The binder covered a largely helical surface of an M67 family metallopeptidase from Actinomycetota. One helical stretch presented aromatic and other nonpolar side chains, another mixed nonpolar with polar and charged ones, and nearby loops and strands completed the site. All structures and binding effects described here were computed, and none was measured.

Target sequence: MVELDTLFAKEIVEHGLREFPNEACGLIAGTDGSAVKVFTMRNMDESAMSYRLDPTEQLRVTKEIEEAGSELWGIYHTHTHTEAYPSETDRDRARWVQPFYPDVYYLVVSLSDRDSPVVRAFRITDGEVAEEELTIR

Starting nanobody (VHH), numbered sequentially along the chain: EVQLVESGGGLVQPGGSLTLSCAASGFTVSDSSMAWYRQAPGKKRELVAAIFIGGRTNYMDSVKGRFTISRDNAKNSVYLQMNSLRAEDTAVYYCARFDLGYMRKLSWGQGTLVTVSS

The two are predicted to dock like this:
């Protein structure tokens, strides 16, 4: 079971709504298994169908996370027209992330109904997707 | 042009030690997450060790306590210290660059062969 503070979930959804119709993305820091800070980031692809974290921002954010004694807890992105589930591309990318961040959660937000955003959390191990029960509170 | 050049492989007896080096050019190693992978004959390439941009490390279970990944930013190089070597460590070892912004491996080196045999 994965818990996410309502304020962080709101921040992620609001970021997605601001960037719509482009995908939004970012990083989430955590301590002791709990999310503690959201880092909204620029999608370098500027695309409704793909995302790529800003390399300069991810360097700065990664250093901040390490210097605070925290860990990368999650990577999030939004889907503007499809369900909240990792695409084949997302699963392929996770294979390369896993060696460096083996415990990271993938949060996928669907904005296909912008009045009713859906947030789901996943683990992706060797390309295999396992959904985590997400509690927003 | 990005280049990664591995060196330091060779023949070593079980229980021995080797230090592998990866000299990088065309980018700054401290701005990337770096890893060592290995590929034994007839097997898929597998992760051995990773060093994050911030300096944290991760290891596959079978090498924990025996291998140490490190980097020297002044020499723009990554190292793998391998101690207590076993026959199953025999493989070609590859240095790789990963960038979280792309969430994929960006480049490989040519590899260096490590043979552990009596």
């Amino acid at each position: 079971m994965v818990e996410l503070d309502t304020l962080f979930a709101k921040e992620i959804v609001e970021h997605g709504l601001r960037e719509f119709p482009n995908e939004a993305c970012g990083l989430i820091a955590g301590t002791d298994g709990s999310a503690v800070k959201v880092f909204t980031m620029r999608n370098m692809d500027e695309s409704a169908m793909s995302y790529r974290l800003d390399p300069t921002e991810q360097l700065r954010v990664t250093k901040e996370i390490e210097e605070a004694g925290s860990e990368l807890w999650g990577i999030y992105h939004t889907h503007t027209h499809t369900e909240a589930y990792p695409s084949e591309t997302d699963r392929d990318r996770a294979r390369w992330v896993q060696p460096f961040y083996p415990d990271v959660y993938y949060l996928v937000v669907s904005l296909s109904d912008r009045d009713s955003p859906v947030v789901r959390a996943f683990r992706i191990t060797d390309g295999e997707v396992a959904e985590e029960e997400l509690t927003i509170r | 042009e990005v280049q990664l050049v591995e060196s330091g492989g060779g023949l070593v007896q079980p229980g021995g030690s080797l230090t592998l080096s990866c000299a990088a050019s065309g980018f700054t190693v401290s701005d990337s997450s770096m890893a060592w992978y290995r590929q034994a004959p007839g097997k898929k390439r597998e992760l051995v060790a990773a060093i994050f941009i911030g300096g944290r490390t991760n290891y596959m279970d079978s090498v924990k306590g025996r291998f140490t990944i490190s980097r020297d930013n002044a020499k723009n190089s990554v190292y793998l210290q391998m101690n207590s070597l076993r026959a199953e460590d025999t493989a070609v070892y590859y240095c790789a660059r990963f960038d979280l912004g792309y969430m994929r491996k960006l480049s490989w080196g040519q590899g260096t062969l490590v043979t552990v045999s009596s």

In the starting model, CDR3 reached target Gln58, Trp96 and Val97, CDR1 and CDR2 lay against target Leu59 and Phe100, and the framework met target Trp96 and Pro99. Each mutant was made from the best design so far, termed the parent, and its substitutions were carried forward only if predicted binding improved.

Versus the parent, D31I was predicted to bind worse. Asp31 in CDR1 had rested against target Leu59. Isoleucine might seem a natural partner for leucine, but the mutant could not be placed reliably, leaving the loss unexplained.

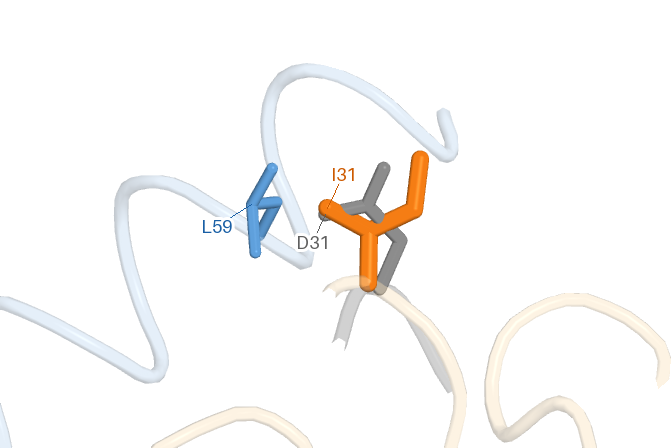
D31I beside target Leu59, with the old side chain in gray, the new one in orange and target residues in blue. Throughout, dashed lines are the polar contacts of just the one model drawn; the text counts only contacts that most of the models share.

With F98H, predicted binding went down. Phe98 in CDR3 had nestled against target Trp96, Val97 and Phe100. The mutant's geometry was uncertain, but a smaller, more polar ring probably suited this hydrophobic cluster less well.

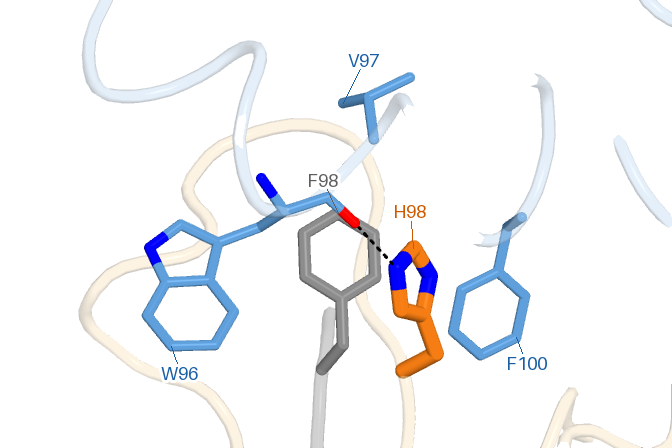
F98H with target Trp96, Val97 and Phe100.

Mutant F52I behaved in the model as a greatly improved binder and became the parent. Like the phenylalanine before it, Ile52 in CDR2 contacted target Phe100 and Tyr101. Elsewhere, binder Asp31 gained a salt bridge to target Lys63, binder Ile53 reached target Thr62, and binder Leu106 met target Trp96. The more compact side chain may have let the surrounding loops settle closer.

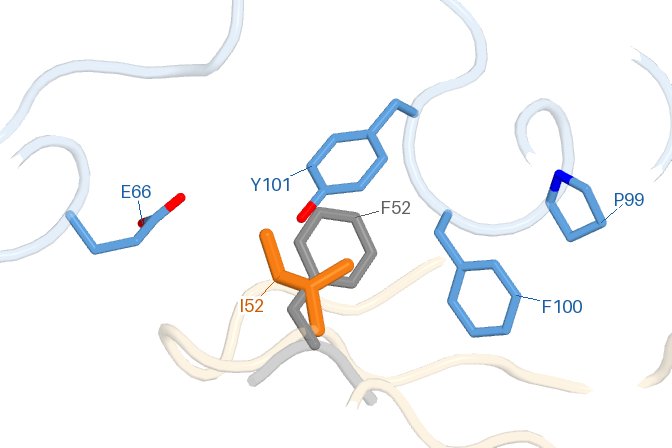
F52I with target Glu66, Pro99, Phe100 and Tyr101.

Relative to this parent, R56H was predicted to bind far worse. Arg56 in CDR2 had formed a salt bridge with target Glu66, whereas histidine made no lasting contact. Being shorter and mostly uncharged, it presumably could not replace that pairing.

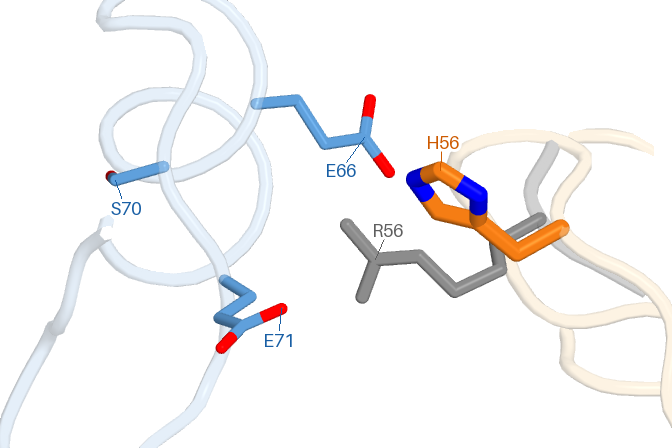
R56H with target Glu66, Ser70 and Glu71.

For S33Y+G101M, computed binding fell. Tyr33 in CDR1 kept the serine's contact with target Phe100 and added packing and a hydrogen bond with target Tyr101. In CDR3, Met101 lay against target Leu53 and Gln58, but the glycine's backbone hydrogen bond to Leu53 was gone, and binder Phe98 lost target Val97. These losses may have outweighed the added packing, although neither substitution was tested alone.

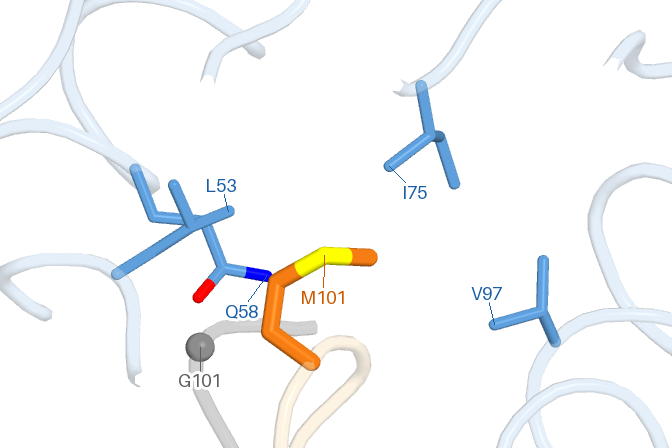
G101M with target Leu53, Gln58, Ile75 and Val97.

Mutant F98R+Y102F was modelled as a compromised binder. Arg98 in CDR3 retained target Phe100 but gave up Trp96 and Val97, while binder residue 102 shifted from target Arg52 and Pro55 to Leu53, Ile75 and Val97. Other binder contacts formed with target Glu71 and Leu59 and lapsed with Lys63 and Tyr101. A charge beside the hydrophobic cluster was a plausible cost, consistent with F98H, but Y102F could also have contributed.

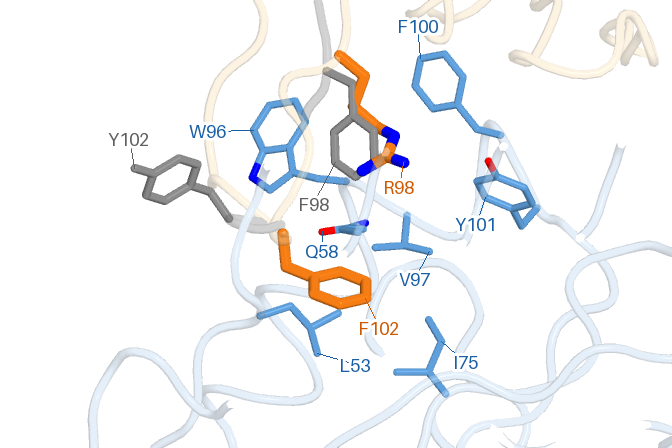
F98R+Y102F with target Leu53, Ile75, Trp96, Val97 and Phe100.

Compared with the parent, I53S+M103Y was expected to bind much more weakly. Ile53 in CDR2 had leaned on target Thr62 and Lys63, which serine only grazed. Met103 in CDR3 had contacted target Tyr51, Arg93 and Val97, whereas tyrosine engaged only Arg93, through packing and a hydrogen bond. Although binder Leu100 gained target Val97, both substituted positions lost nonpolar contact, and either could account for the drop.

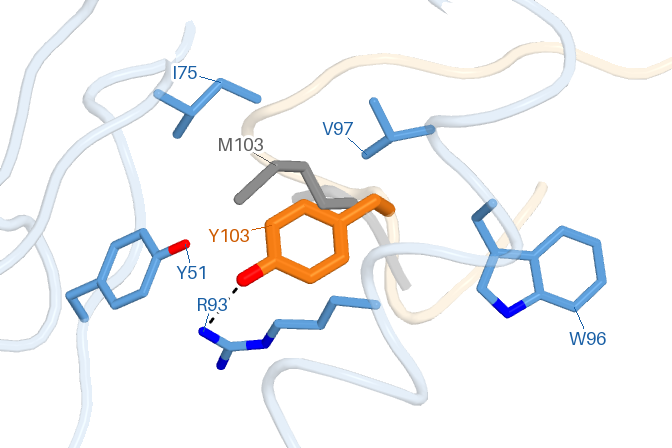
M103Y with target Tyr51, Ile75, Arg93, Trp96 and Val97.

With L100H+L106M, predicted binding dropped sharply. Both CDR3 positions kept their partners and added others: His100 retained target Tyr101 and hydrogen-bonded to Gln58, and Met106 retained target Trp96 and reached Phe100. The contacts did not explain the decline, though placing polar histidine among largely nonpolar neighbors may have been costly.

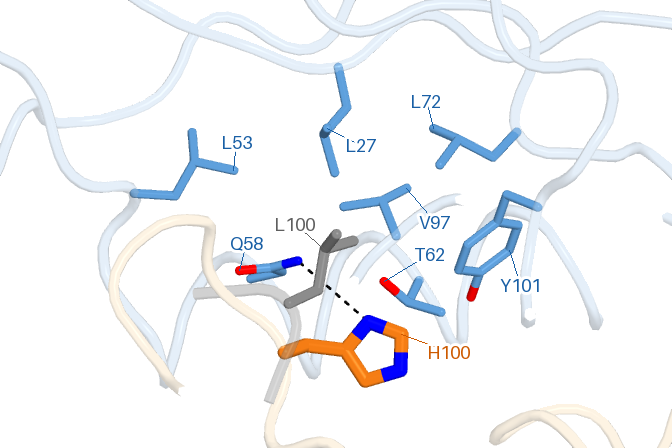
L100H with target Leu27, Leu53, Gln58, Val97 and Tyr101.

Mutant R56F emerged from the calculation as a severely compromised binder. Phenylalanine could not form the salt bridge that Arg56 in CDR2 had made with target Glu66, and no dependable arrangement of the complex was obtained. Together with R56H, this suggested that a ring was a poor substitute for a long, positively charged hydrogen-bond donor.

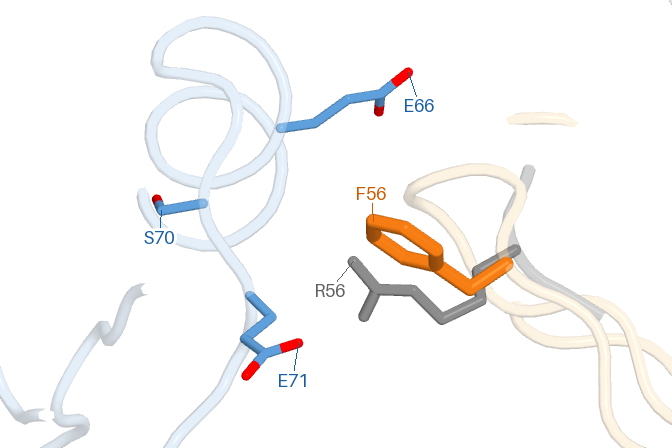
R56F with target Glu66, Ser70 and Glu71.

Versus the parent, L100I was computed to bind worse. Leu100 in CDR3 had contacted target Tyr101, and isoleucine added Gln58 and Ile75. However, binder Arg104 now lay close to target Arg52. Branching nearer the backbone may have shifted the loop and brought these like charges together.

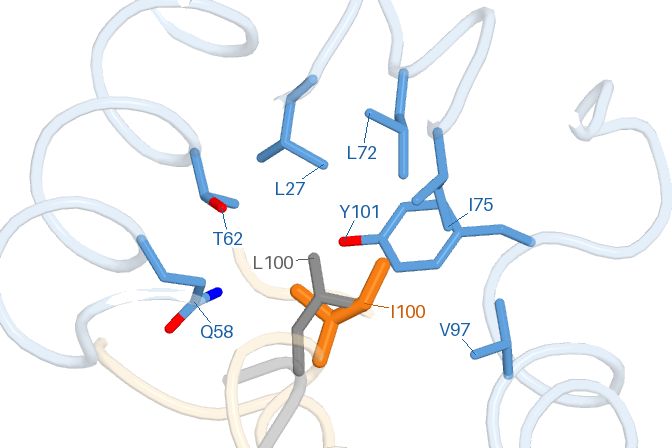
L100I with target Leu27, Gln58, Ile75 and Tyr101.

For D99H+L106F, modelled binding fell steeply. Asp99 in CDR3 had hydrogen-bonded to target Gln58, which histidine scarcely reached. Phe106, in the same loop, kept target Trp96 and added Phe100, and binder Leu100 gained target Val97. The missing hydrogen bond was one possible cause, but both mutants that replaced Leu106 fared far worse, so that position could not be excluded.

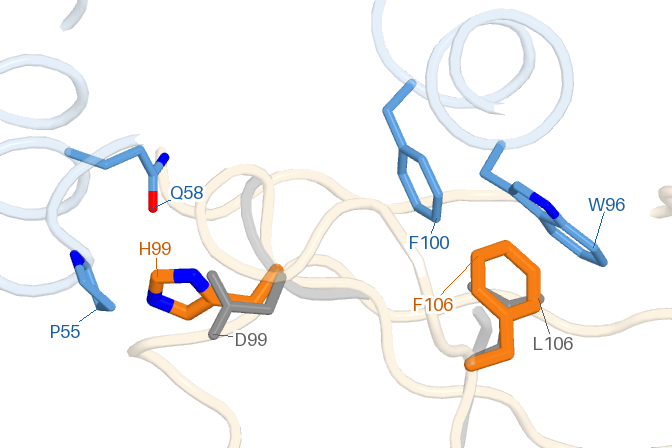
D99H+L106F with target Pro55, Gln58, Trp96 and Phe100.

Mutant S32Y+K105P behaved as an improved binder in the prediction, and both substitutions were carried forward. Ser32 in CDR1 had lacked a stable partner, and tyrosine just brushed target Leu59. In CDR3, Pro105 sat against target Trp96, which lysine had only skimmed. Binder Tyr37 and Arg104 also engaged Trp96, while binder Ile53, Leu100 and Leu106 lost target Lys63, Tyr101 and Trp96, respectively. Proline may have stiffened the loop around the tryptophan, but its effect was not separated from that of Tyr32.

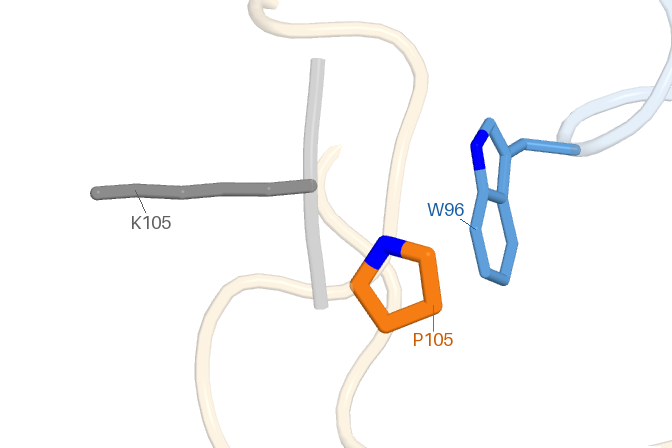
K105P beside target Trp96, with the old binder laid onto the new pose.

Against this parent, S33P was predicted to bind better and was retained. Pro33 in CDR1 preserved the serine's contact with target Phe100 and added Tyr101. In CDR2, Ile52 reached target Glu66, and Ile53 regained target Lys63 and formed a backbone hydrogen bond to Glu66. The small, rigid ring probably fitted the aromatic pair and helped position the neighboring loop.

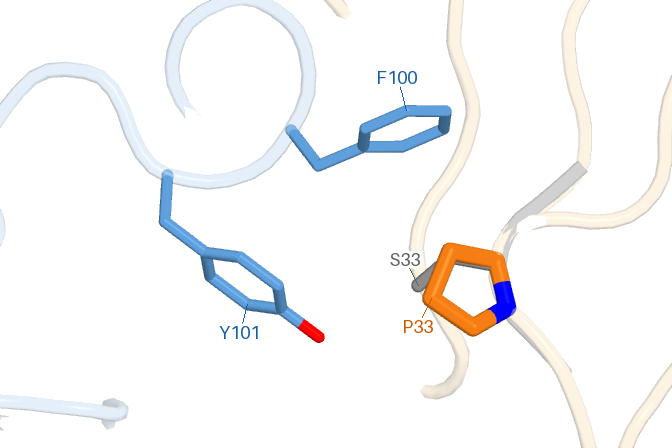
S33P with target Phe100 and Tyr101.

With I52H, computed binding went down. Ile52 in CDR2 had spanned target Glu66, Phe100 and Tyr101, whereas histidine kept only Tyr101. The backbone hydrogen bonds from binder Ile53 and Gly54 to target Glu66 disappeared, as did the Ile53 contact with target Lys63. Since isoleucine also outperformed phenylalanine, this position appeared to suit an aliphatic side chain better than a flat ring.

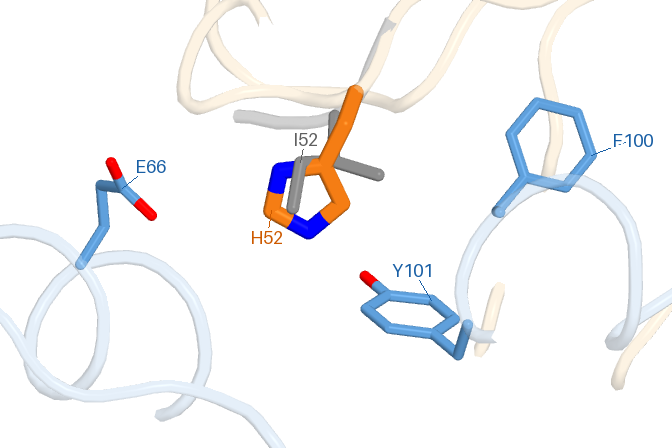
I52H with target Glu66, Phe100 and Tyr101.

Mutant G101F+M103G was modelled as a much poorer binder. Gly101 in CDR3 had made only glancing contacts in this parent, whereas phenylalanine pressed against target Leu27, Leu53, Leu72, Ile75 and Tyr101. Gly103, however, gave up the methionine's packing with target Tyr51, Ile75, Arg93 and Val97. Binder Asp99 and Leu100 regained target Gln58 and Tyr101, respectively, but binder residues 52 to 54 lost their hold on target Glu66. Removal of the methionine, displacement by the new ring, or both may have been responsible.

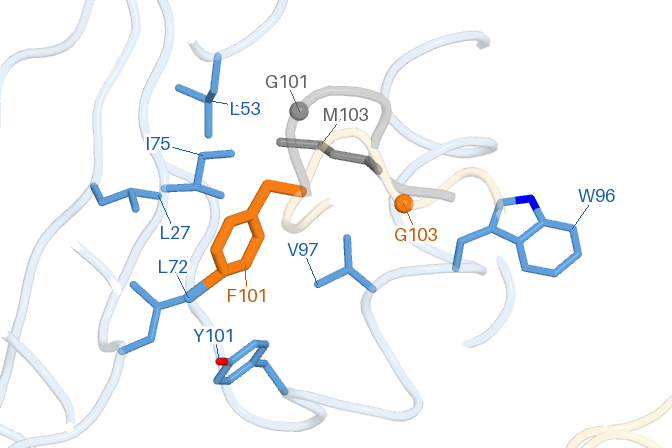
G101F+M103G with target Leu27, Leu53, Leu72, Ile75, Val97 and Tyr101, with the old binder laid onto the new pose.

The best design overall carried S32Y+S33P+F52I+K105P. It was predicted to bind far better than the starting nanobody, and its interface was modelled with confidence.

Final sequence: EVQLVESGGGLVQPGGSLTLSCAASGFTVSDYPMAWYRQAPGKKRELVAAIIIGGRTNYMDSVKGRFTISRDNAKNSVYLQMNSLRAEDTAVYYCARFDLGYMRPLSWGQGTLVTVSS

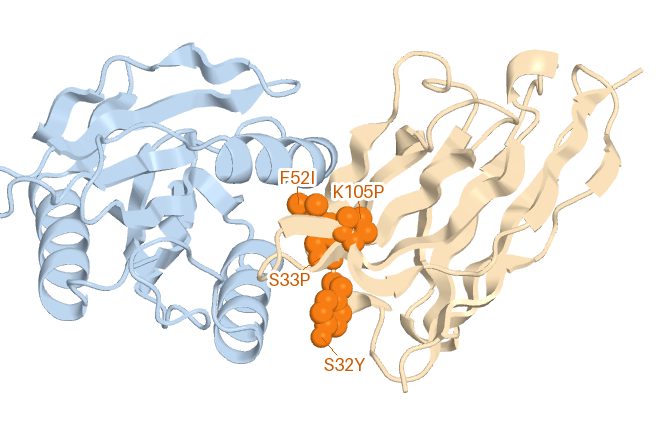
The whole final complex, with the target in pale blue, the binder in pale orange and side chains that differ from the start as orange spheres.

Overall, the predictions favored nonpolar cover for the target's aromatic patch: binder Phe98 against Trp96, Val97 and Phe100, compact Pro33 and Ile52 against Phe100 and Tyr101, and Pro105 with framework Tyr37 and Trp108 around Trp96. The preferred polar contacts included the salt bridge from binder Asp31 to target Lys63 and hydrogen bonds from the CDR2 backbone to target Glu66. Arginine was favored at binder position 56, where it paired with target Glu66 in an earlier parent and with the backbone of target Phe100 in the final model.

Paired substitutions gave less direct support for binder Tyr32 and Pro105, and for keeping hydrophobic Ile53, Met103 and Leu106 along with Asp99, Gly101 and Tyr102. On the binder, the predictions disfavored aromatic rings at 52 or 56, polar or charged side chains at 98, isoleucine at 31 or 100 and, more tentatively, bulk at 101. Extra contacts alone did not ensure better predicted binding, particularly when existing hydrogen bonds or hydrophobic packing were lost in exchange.